# Design Review: A Nanobody against a NifU Family Protein

The target is a NifU family protein, and the binder is a nanobody.

Target sequence: MDEVSVAAAVEELRRPLRADGADLVLVRADPRTALVELRLELDGVGCAECILPPERLAEVVADVLRRGIPQEFELVLHDPRIPPA

Starting nanobody sequence: QVQLQESGGGLVQAGGSLRLSCAASGQTSSINSMGWFRQAPGKEREFVALIFLRGGTTYYADSVQGRFTISRDNAETTVYLQMNSLKPEDTAVYYCAARDAITYNISDGFAYWGQGTQVTVSS

Computed backbone of the complex, before any changes:
């Protein structure tokens, strides 16, 4: 897993989210443990229903990342709509 | 819920070999990767090895590359760490850990951990 592929895949996700006032921040890409860690930002959202529910959003994020990253990886998504553990 | 149980730790002389096992039980169908970390006294826990259960892709820390091999069984619920050419520096408690494919609000993604098994390498 390389940083350029991760950054490009994340940027593809950010465009439609920014259109709704959200964003998706790459917290880290760890090639040693094959981890992609993202944080969803909802501060600017005007249309709450335009943002997919947490589980559906995570599936879409994972699917887009898998298209851009050919190696196996795992996703950590920080979603403020999900209560802390 | 997932439980991880390590076995196979012990005392071995430098240059020797040891095989660790980690069996997962419970709701194991959600597990996407399993791996090993280790912690020596007074040190931070460090990554050792990881295997993805579906595709079989493996990752290793630089310090163990070429000496340790992670593998899985056909059922994909048990992983093994074959440790060859052991050095005194490999002495640590070895922890099995597991991740789901998608994890929420856990920074390193490893949601499941075993109790640890002691490996001691004498010179």
């Amino acid at each position: 897993m390389d940083e350029v592929s991760v950054a490009a895949a994340v940027e593809e996700l950010r465009r439609p989210l920014r259109a709704d006032g959200a964003d998706l921040v790459l917290v880290r890409a760890d090639p040693r443990t094959a981890l992609v860690e993202l944080r969803l930002e909802l501060d600017g959202v005007g249309c709450a229903e335009c943002i997919l529910p947490p589980e559906r959003l995570a599936e879409v994020v994972a699917d887009v990342l898998r298209r851009g990253i050919p190696q196996e990886f795992e996703l950590v998504l920080h979603d403020p709509r999900i209560p802390p553990a | 819920q997932v439980q991880l149980q390590e076995s196979g730790g012990g005392l071995v002389q430098a240059g020797g070999s040891l095989r660790l096992s980690c069996a997962a039980s419970g709701q194991t169908s959600s597990i996407n990767s399993m791996g090993w970390f280790r912690q020596a006294p007074g040190k931070e826990r460090e990554f050792v090895a990881l295997i993805f259960l579906r595709g079989g892709t493996t990752y290793y820390a630089d310090s163990v590359q070429g000496r340790f091999t992670i593998s899985r069984d056909n059922a994909e619920t048990t992983v093994y760490l074959q440790m060859n050419s052991l050095k005194p520096e490999d002495t640590a408690v070895y922890y099995c850990a597991a991740r789901d494919a998608i994890t929420y609000n856990i920074s390193d993604g490893f949601a499941y951990w075993g109790q640890g098994t002691q490996v001691t390498v004498s010179s």

Every structure and every verdict on binding here is computed from modelled complexes; nothing was measured.

## 1. Glycine in place of Ala101

The starting design is the first template. Trial 1 makes one substitution in the binder's third binding loop (CDR3): glycine in place of Ala101. It is predicted to bind worse, so the template stands. In the template, the backbone of Ala101 hydrogen-bonds with the backbone of the target's Leu75, on a strand. The variant gives no reliable placement from which to read new contacts. Glycine could in principle form the same bond, so a likelier cause is the extra flexibility it brings to the loop.

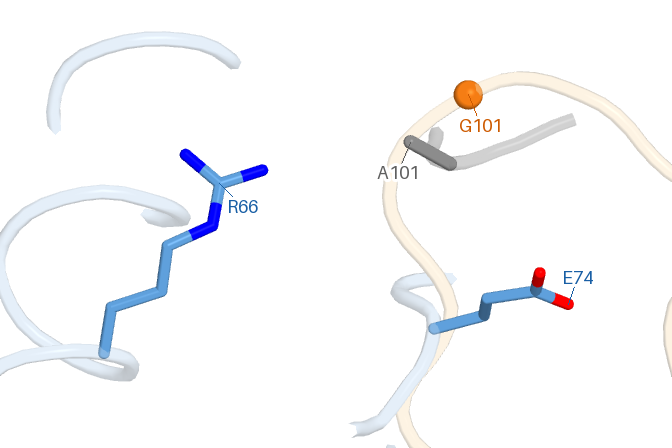
Glycine (orange) in place of Ala101 (gray), laid onto the template's pose, with the target's Arg66 and Glu74 in blue. Throughout, dashed lines are the polar contacts of just the one model drawn; the text counts only contacts that most of the models share.

## 2. Phenylalanine in place of Thr103

Two positions along CDR3, phenylalanine in place of Thr103 also brings a predicted loss, and the template is kept. The backbone of Thr103 pairs with the target's Leu75 and Leu77, extending the contact along that strand. No trustworthy pose emerges for the variant. The threonine side chain has no listed contact of its own, so the problem may be the bulk of the aromatic ring rather than any lost side-chain bond.

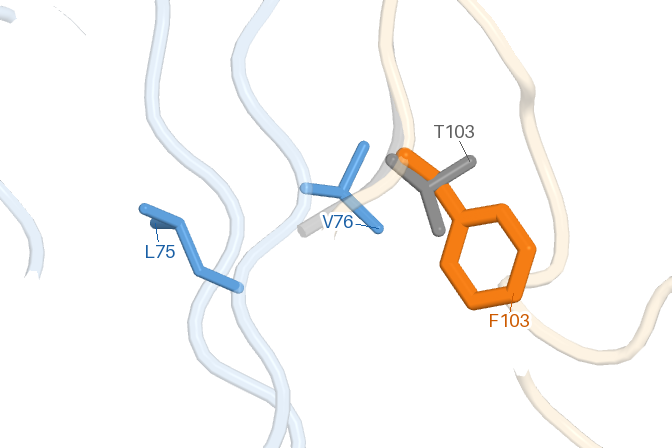
Phenylalanine in place of Thr103, near the target's Leu75 and Val76.

## 3. Leucine in place of Tyr104

With leucine in place of Tyr104, the design is predicted to bind worse, and the template again stays. Tyr104, in CDR3, lies against the target's Ala58 on a helix, Leu77 on a strand and Ile82 in a loop. The variant's position is too uncertain to show what replaces those contacts. Leucine is greasy enough for such neighbors but lacks the flat aromatic ring, which may be what this pocket misses.

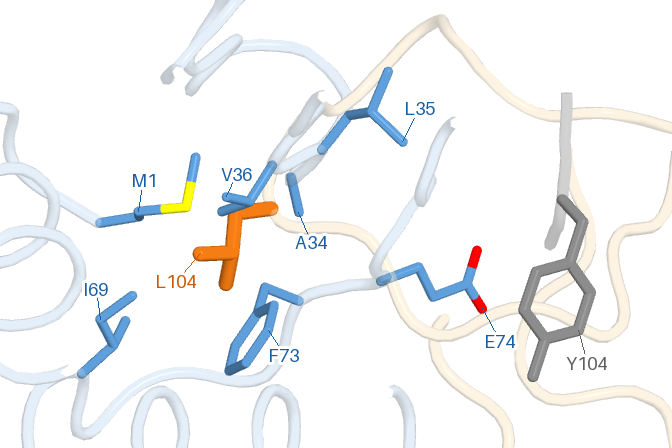
Leucine in place of Tyr104, laid onto the template's pose, with target residues including Ala34, Leu35, Phe73 and Glu74.

## 4. Methionine in place of Phe52

Methionine in place of Phe52, in the second binding loop (CDR2), gives a predicted gain and is carried forward. Phe52 touches the target's Ala34, Glu72, Phe73 and Glu74; Met52 keeps all but Phe73. Elsewhere, the binder's Tyr59 now also touches Arg32, and its Asp108 forms a salt bridge with Arg28, though it also sits near the like-charged Glu37. Three hydrogen bonds disappear: two to Glu72, from Thr57 and Tyr59, and one from Ser107 to Arg28. The new salt bridge may help offset them, but the contacts do not settle the matter.

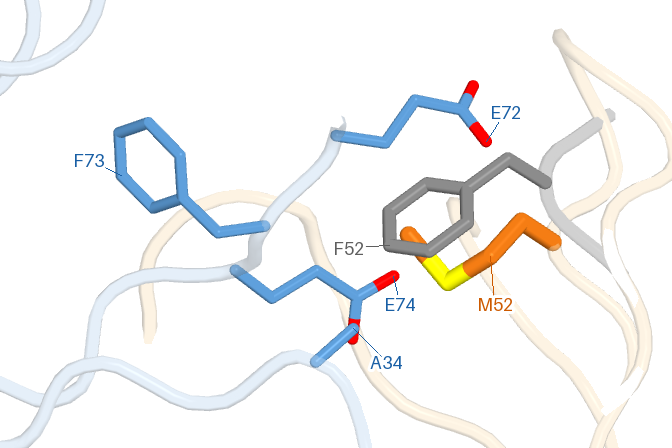
Methionine in place of Phe52, beside the target's Ala34, Glu72, Phe73 and Glu74.

## 5. Phenylalanine in place of Tyr104

Trial 5 returns to position 104, now with Met52 in the template. Phenylalanine in place of Tyr104 is predicted to bind far worse, so tyrosine remains. The model moves the binder to another site, where Phe104 is buried among the target's Leu13, Pro16, Leu17, Leu57, Val60 and Val61, and its backbone pairs with Leu52. Removing the hydroxyl leaves a wholly greasy ring, which may suit that greasy patch as readily as the original site.

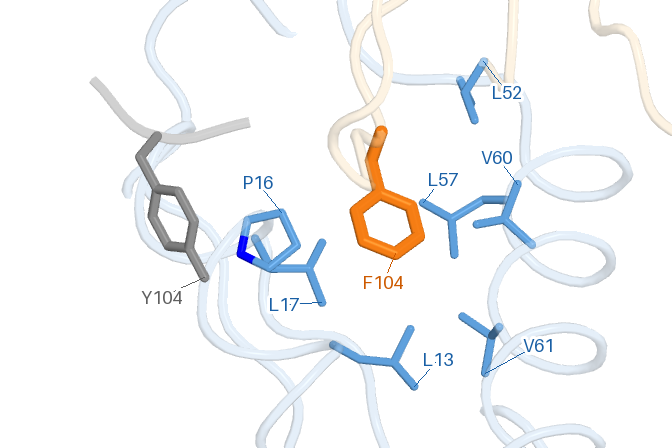
Phenylalanine in place of Tyr104, with the old binder laid onto the new pose and the target's Leu13, Pro16, Leu17, Leu52, Leu57, Val60 and Val61.

## 6. Histidine in place of Asn32

Histidine in place of Asn32, in the first binding loop (CDR1), leaves predicted binding about the same, and it is not carried forward. Both side chains hydrogen-bond to the target's Glu74 and rest against it. Elsewhere, Met52 loses its contact with Ala34, and Asp108 loses both its salt bridge with Arg28 and its awkward closeness to Glu37. The level result fits two polar side chains doing the same job at Glu74.

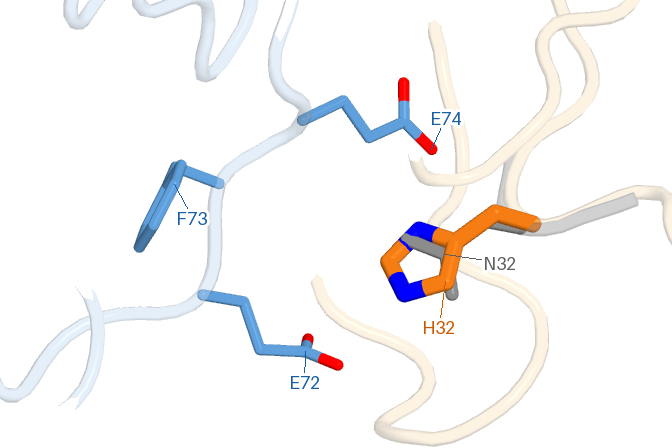
Histidine in place of Asn32, near the target's Glu72, Phe73 and Glu74.

## 7. Proline in place of Leu50, methionine in place of Arg99

Trial 7 pairs proline in place of Leu50, in CDR2, with methionine in place of Arg99, in CDR3. The result is a large predicted loss, and neither is kept. Leu50 touches the target's Thr33. Arg99 does more: it hydrogen-bonds to the backbone of Thr33 and forms a salt bridge with Glu74. The variant has no dependable pose. Methionine has no charge to offer Glu74, a plausible cause, but the pair cannot be separated.

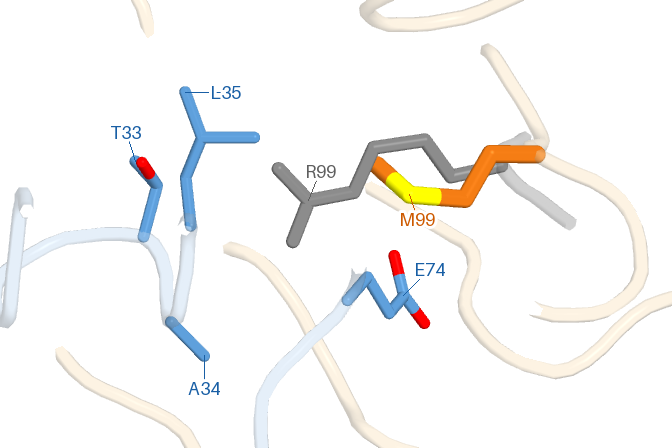
Methionine in place of Arg99, laid onto the template's pose, with the target's Thr33, Ala34, Leu35 and Glu74.

## 8. Glutamine in place of Asn105

Glutamine in place of Asn105 is predicted to bind far worse, and asparagine stays. This CDR3 residue is doubly engaged: its backbone pairs with the target's Leu77, while its side chain hydrogen-bonds to the backbone of Asp79 and Ile82. The model cannot place the variant with confidence. Glutamine carries the same amide group on a longer chain, so the site appears sensitive to length as well as polarity.

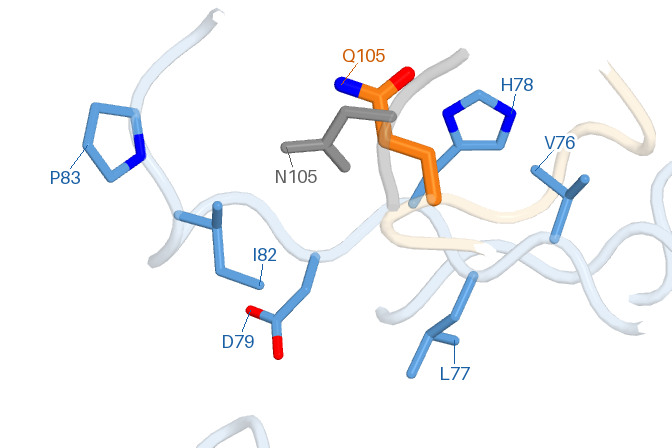
Glutamine in place of Asn105, laid onto the template's pose, near the target's Leu77, His78, Asp79 and Ile82.

## 9. Glutamine in place of Tyr59, valine in place of Tyr104

Here glutamine in place of Tyr59, in CDR2, is combined with valine in place of Tyr104. Predicted binding falls sharply, and the template is unchanged. Tyr59 rests on the target's Arg32 and Ala34; Tyr104 covers Ala58, Leu77 and Ile82. No clear placement survives for the variant. Both substitutions remove an aromatic ring, which may explain the loss, though not which position matters more.

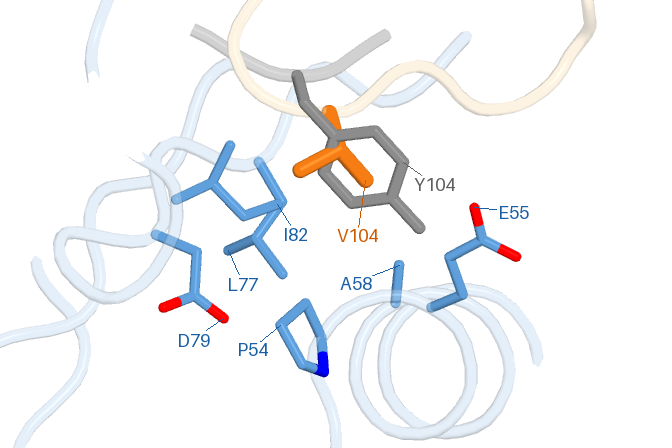
Valine in place of Tyr104, near the target's Pro54, Glu55, Ala58, Leu77, Asp79 and Ile82.

## 10. Phenylalanine in place of Ile102

Phenylalanine in place of Ile102, in CDR3, causes a large predicted loss, and isoleucine is retained. Ile102 fits against the target's Ala58, on a helix, and Leu75, on the neighboring strand. The variant's pose is unreliable. Phenylalanine is just as greasy but bulkier, so limited room is a reasonable inference.

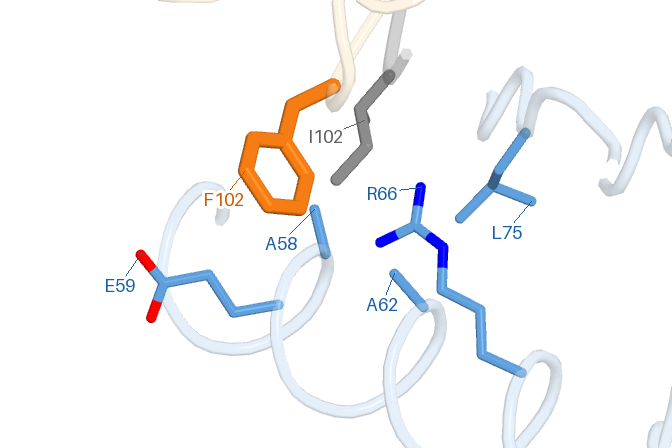
Phenylalanine in place of Ile102, near the target's Ala58, Glu59, Ala62, Arg66 and Leu75.

## 11. Threonine in place of Tyr104

Threonine in place of Tyr104 is predicted to bind far worse, and the template holds. The tyrosine's contacts with the target's Ala58, Leu77 and Ile82 are again at stake, and again the variant finds no convincing pose. Threonine retains a hydroxyl but has no ring and far less surface, which probably leaves these greasy neighbors poorly covered.

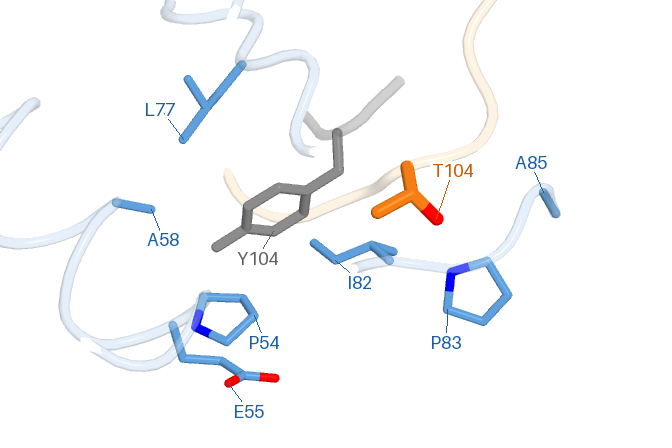
Threonine in place of Tyr104, laid onto the template's pose, with target residues including Ala58, Leu77 and Ile82.

## 12. Threonine in place of Ile102

Threonine in place of Ile102 also brings a large predicted loss, leaving isoleucine in the template. The side chain facing the target's Ala58 and Leu75 becomes smaller and more polar, and the modelled complex is no longer well defined. Losing greasy surface against two greasy residues is the likely reason.

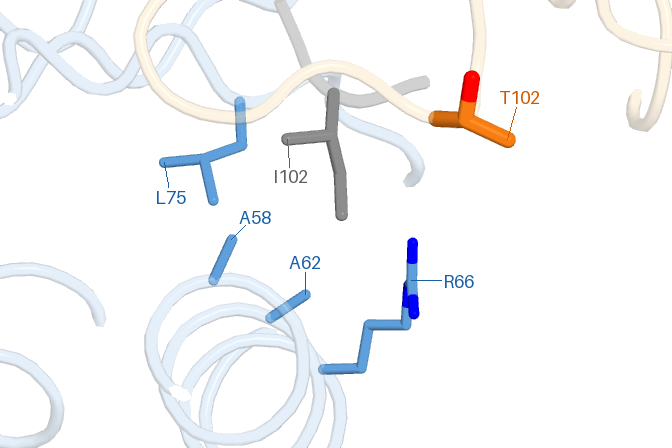
Threonine in place of Ile102, laid onto the template's pose, with the target's Ala58, Ala62, Arg66 and Leu75.

## 13. Alanine in place of Asp100, proline in place of Ser107

Trial 13 puts alanine in place of Asp100 and proline in place of Ser107, both in CDR3. Together they are predicted to bind better, and both are carried forward. Position 100 has only slight contact with the target's Glu74 before and after. Ser107 grazes Arg28, Glu37 and His78, whereas Pro107 rests firmly against His78. That contact may help, as may removing an acid near Glu74; the trial cannot divide the credit.

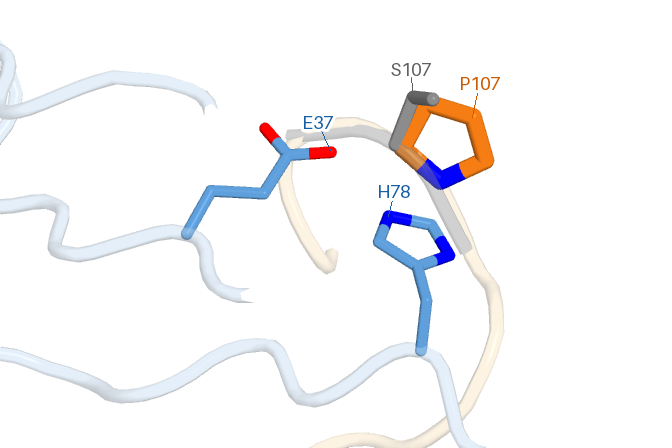
Proline in place of Ser107, beside the target's Glu37 and His78.

## 14. Proline in place of Ala101

Proline in place of Ala101 yields a predicted gain and joins the template. The backbone pairing with the target's Leu75 is unchanged, and the only listed difference is a loss: Asn32 no longer rests against Glu74, though their hydrogen bond remains. The contacts therefore do not explain the gain. Proline's stiffness, perhaps holding the loop ready, is one possibility.

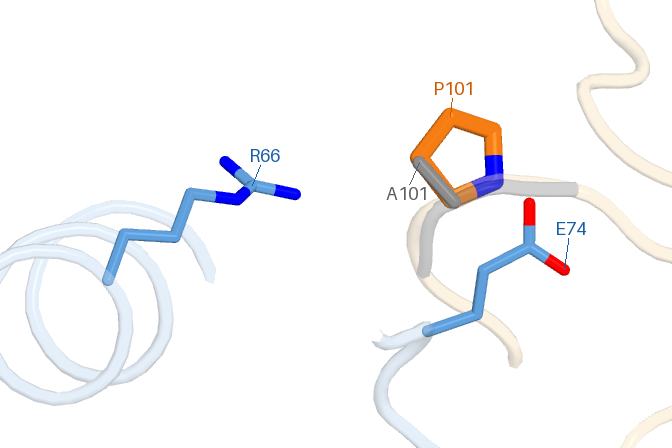
Proline in place of Ala101, near the target's Arg66 and Glu74.

## 15. Serine in place of Gly55, phenylalanine in place of Tyr104

Trial 15 combines serine in place of Gly55, in CDR2, with phenylalanine in place of Tyr104. The pair is predicted to bind better, and both enter the template. Ser55 hydrogen-bonds to the target's Glu72, which Gly55 barely met. Phe104 keeps the contacts with Ala58, Leu77 and Ile82 and adds Pro54 and Glu55. The backbone of Asp108 also gains a hydrogen bond to Glu37. Phenylalanine alone failed on an earlier template, so its success here may depend on the other changes; its own share is unknown.

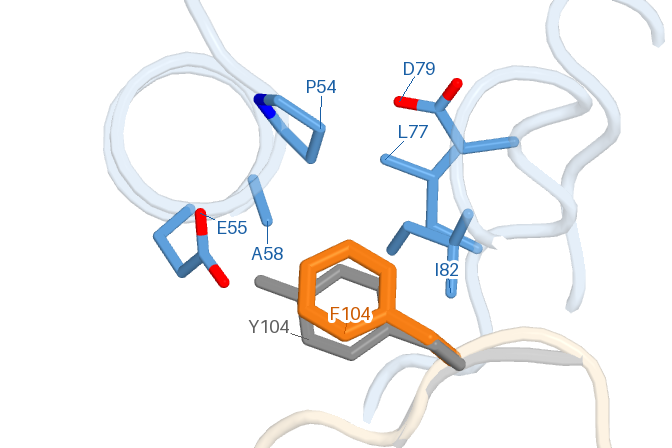
Phenylalanine in place of Tyr104, with the target's Pro54, Glu55, Ala58, Leu77, Asp79 and Ile82.

## 16. Valine in place of Thr57, tyrosine in place of Arg99

The last trial sets valine in place of Thr57, in CDR2, and tyrosine in place of Arg99. It is predicted to bind far worse, and neither is kept. Thr57 hardly meets the target's Glu72, while Arg99 hydrogen-bonds to the backbone of Thr33 and Ala34 and forms a salt bridge with Glu74. The variant has no settled pose. Losing the positive charge opposite Glu74 is the likelier cause, though the two substitutions were not tested apart.

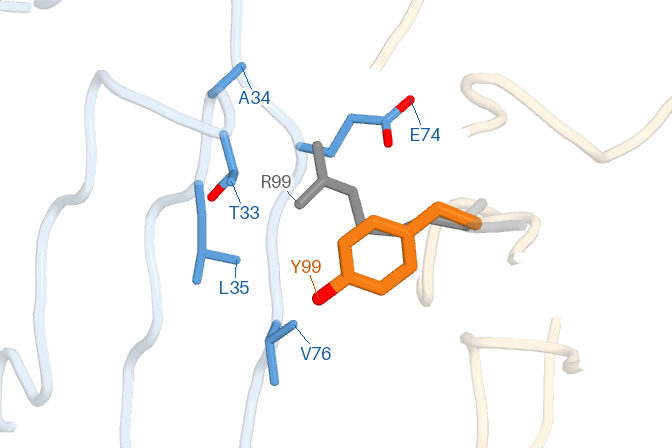
Tyrosine in place of Arg99, laid onto the template's pose, with the target's Thr33, Ala34, Leu35, Glu74 and Val76.

## The final design

The template from trial 15 is the overall best, and is predicted to bind far better than the starting design. It carries Met52, Ser55, Ala100, Pro101, Phe104 and Pro107.

Final nanobody sequence: QVQLQESGGGLVQAGGSLRLSCAASGQTSSINSMGWFRQAPGKEREFVALIMLRSGTTYYADSVQGRFTISRDNAETTVYLQMNSLKPEDTAVYYCAARAPITFNIPDGFAYWGQGTQVTVSS

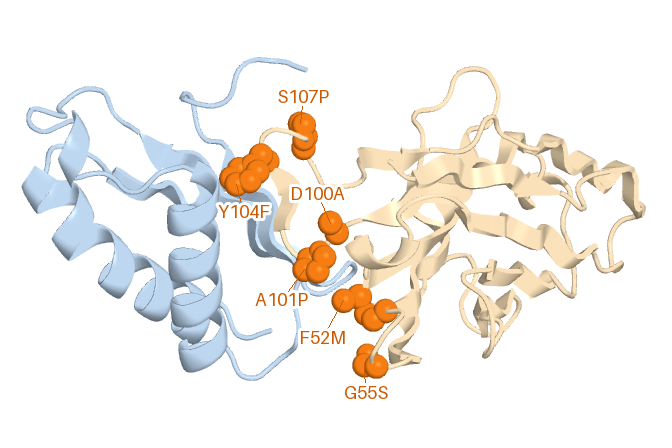
The whole final complex, with the target in pale blue, the binder in pale orange and the side chains that differ from the start as orange spheres.

## What this target wants from a binder

The predictions favor a CDR3 that runs along the target's strand at Leu75 and Leu77, pairing backbone to backbone through positions 101, 103 and 105. Position 101 favors proline over alanine, and alanine over glycine. Threonine should stay at 103, where phenylalanine fares worse.

Between the target's helix and strand, position 102 needs a greasy side chain of isoleucine's size: phenylalanine and threonine both fail. Position 104 needs an aromatic ring. Leucine and threonine fail there, as does valine in a paired trial. Tyrosine works, while phenylalanine depends on the rest of the design. Position 105 needs asparagine, not its longer relative glutamine.

The target's acidic Glu72 and Glu74 call for polar or positively charged partners. Arg99 is best left alone, since both trials that replaced it failed, though each carried a second change. Asparagine and histidine serve equally at 32, and serine at 55 is promising but untested alone. Methionine is favored over phenylalanine at 52. Alanine at 100 and proline at 107 are supported only as a pair.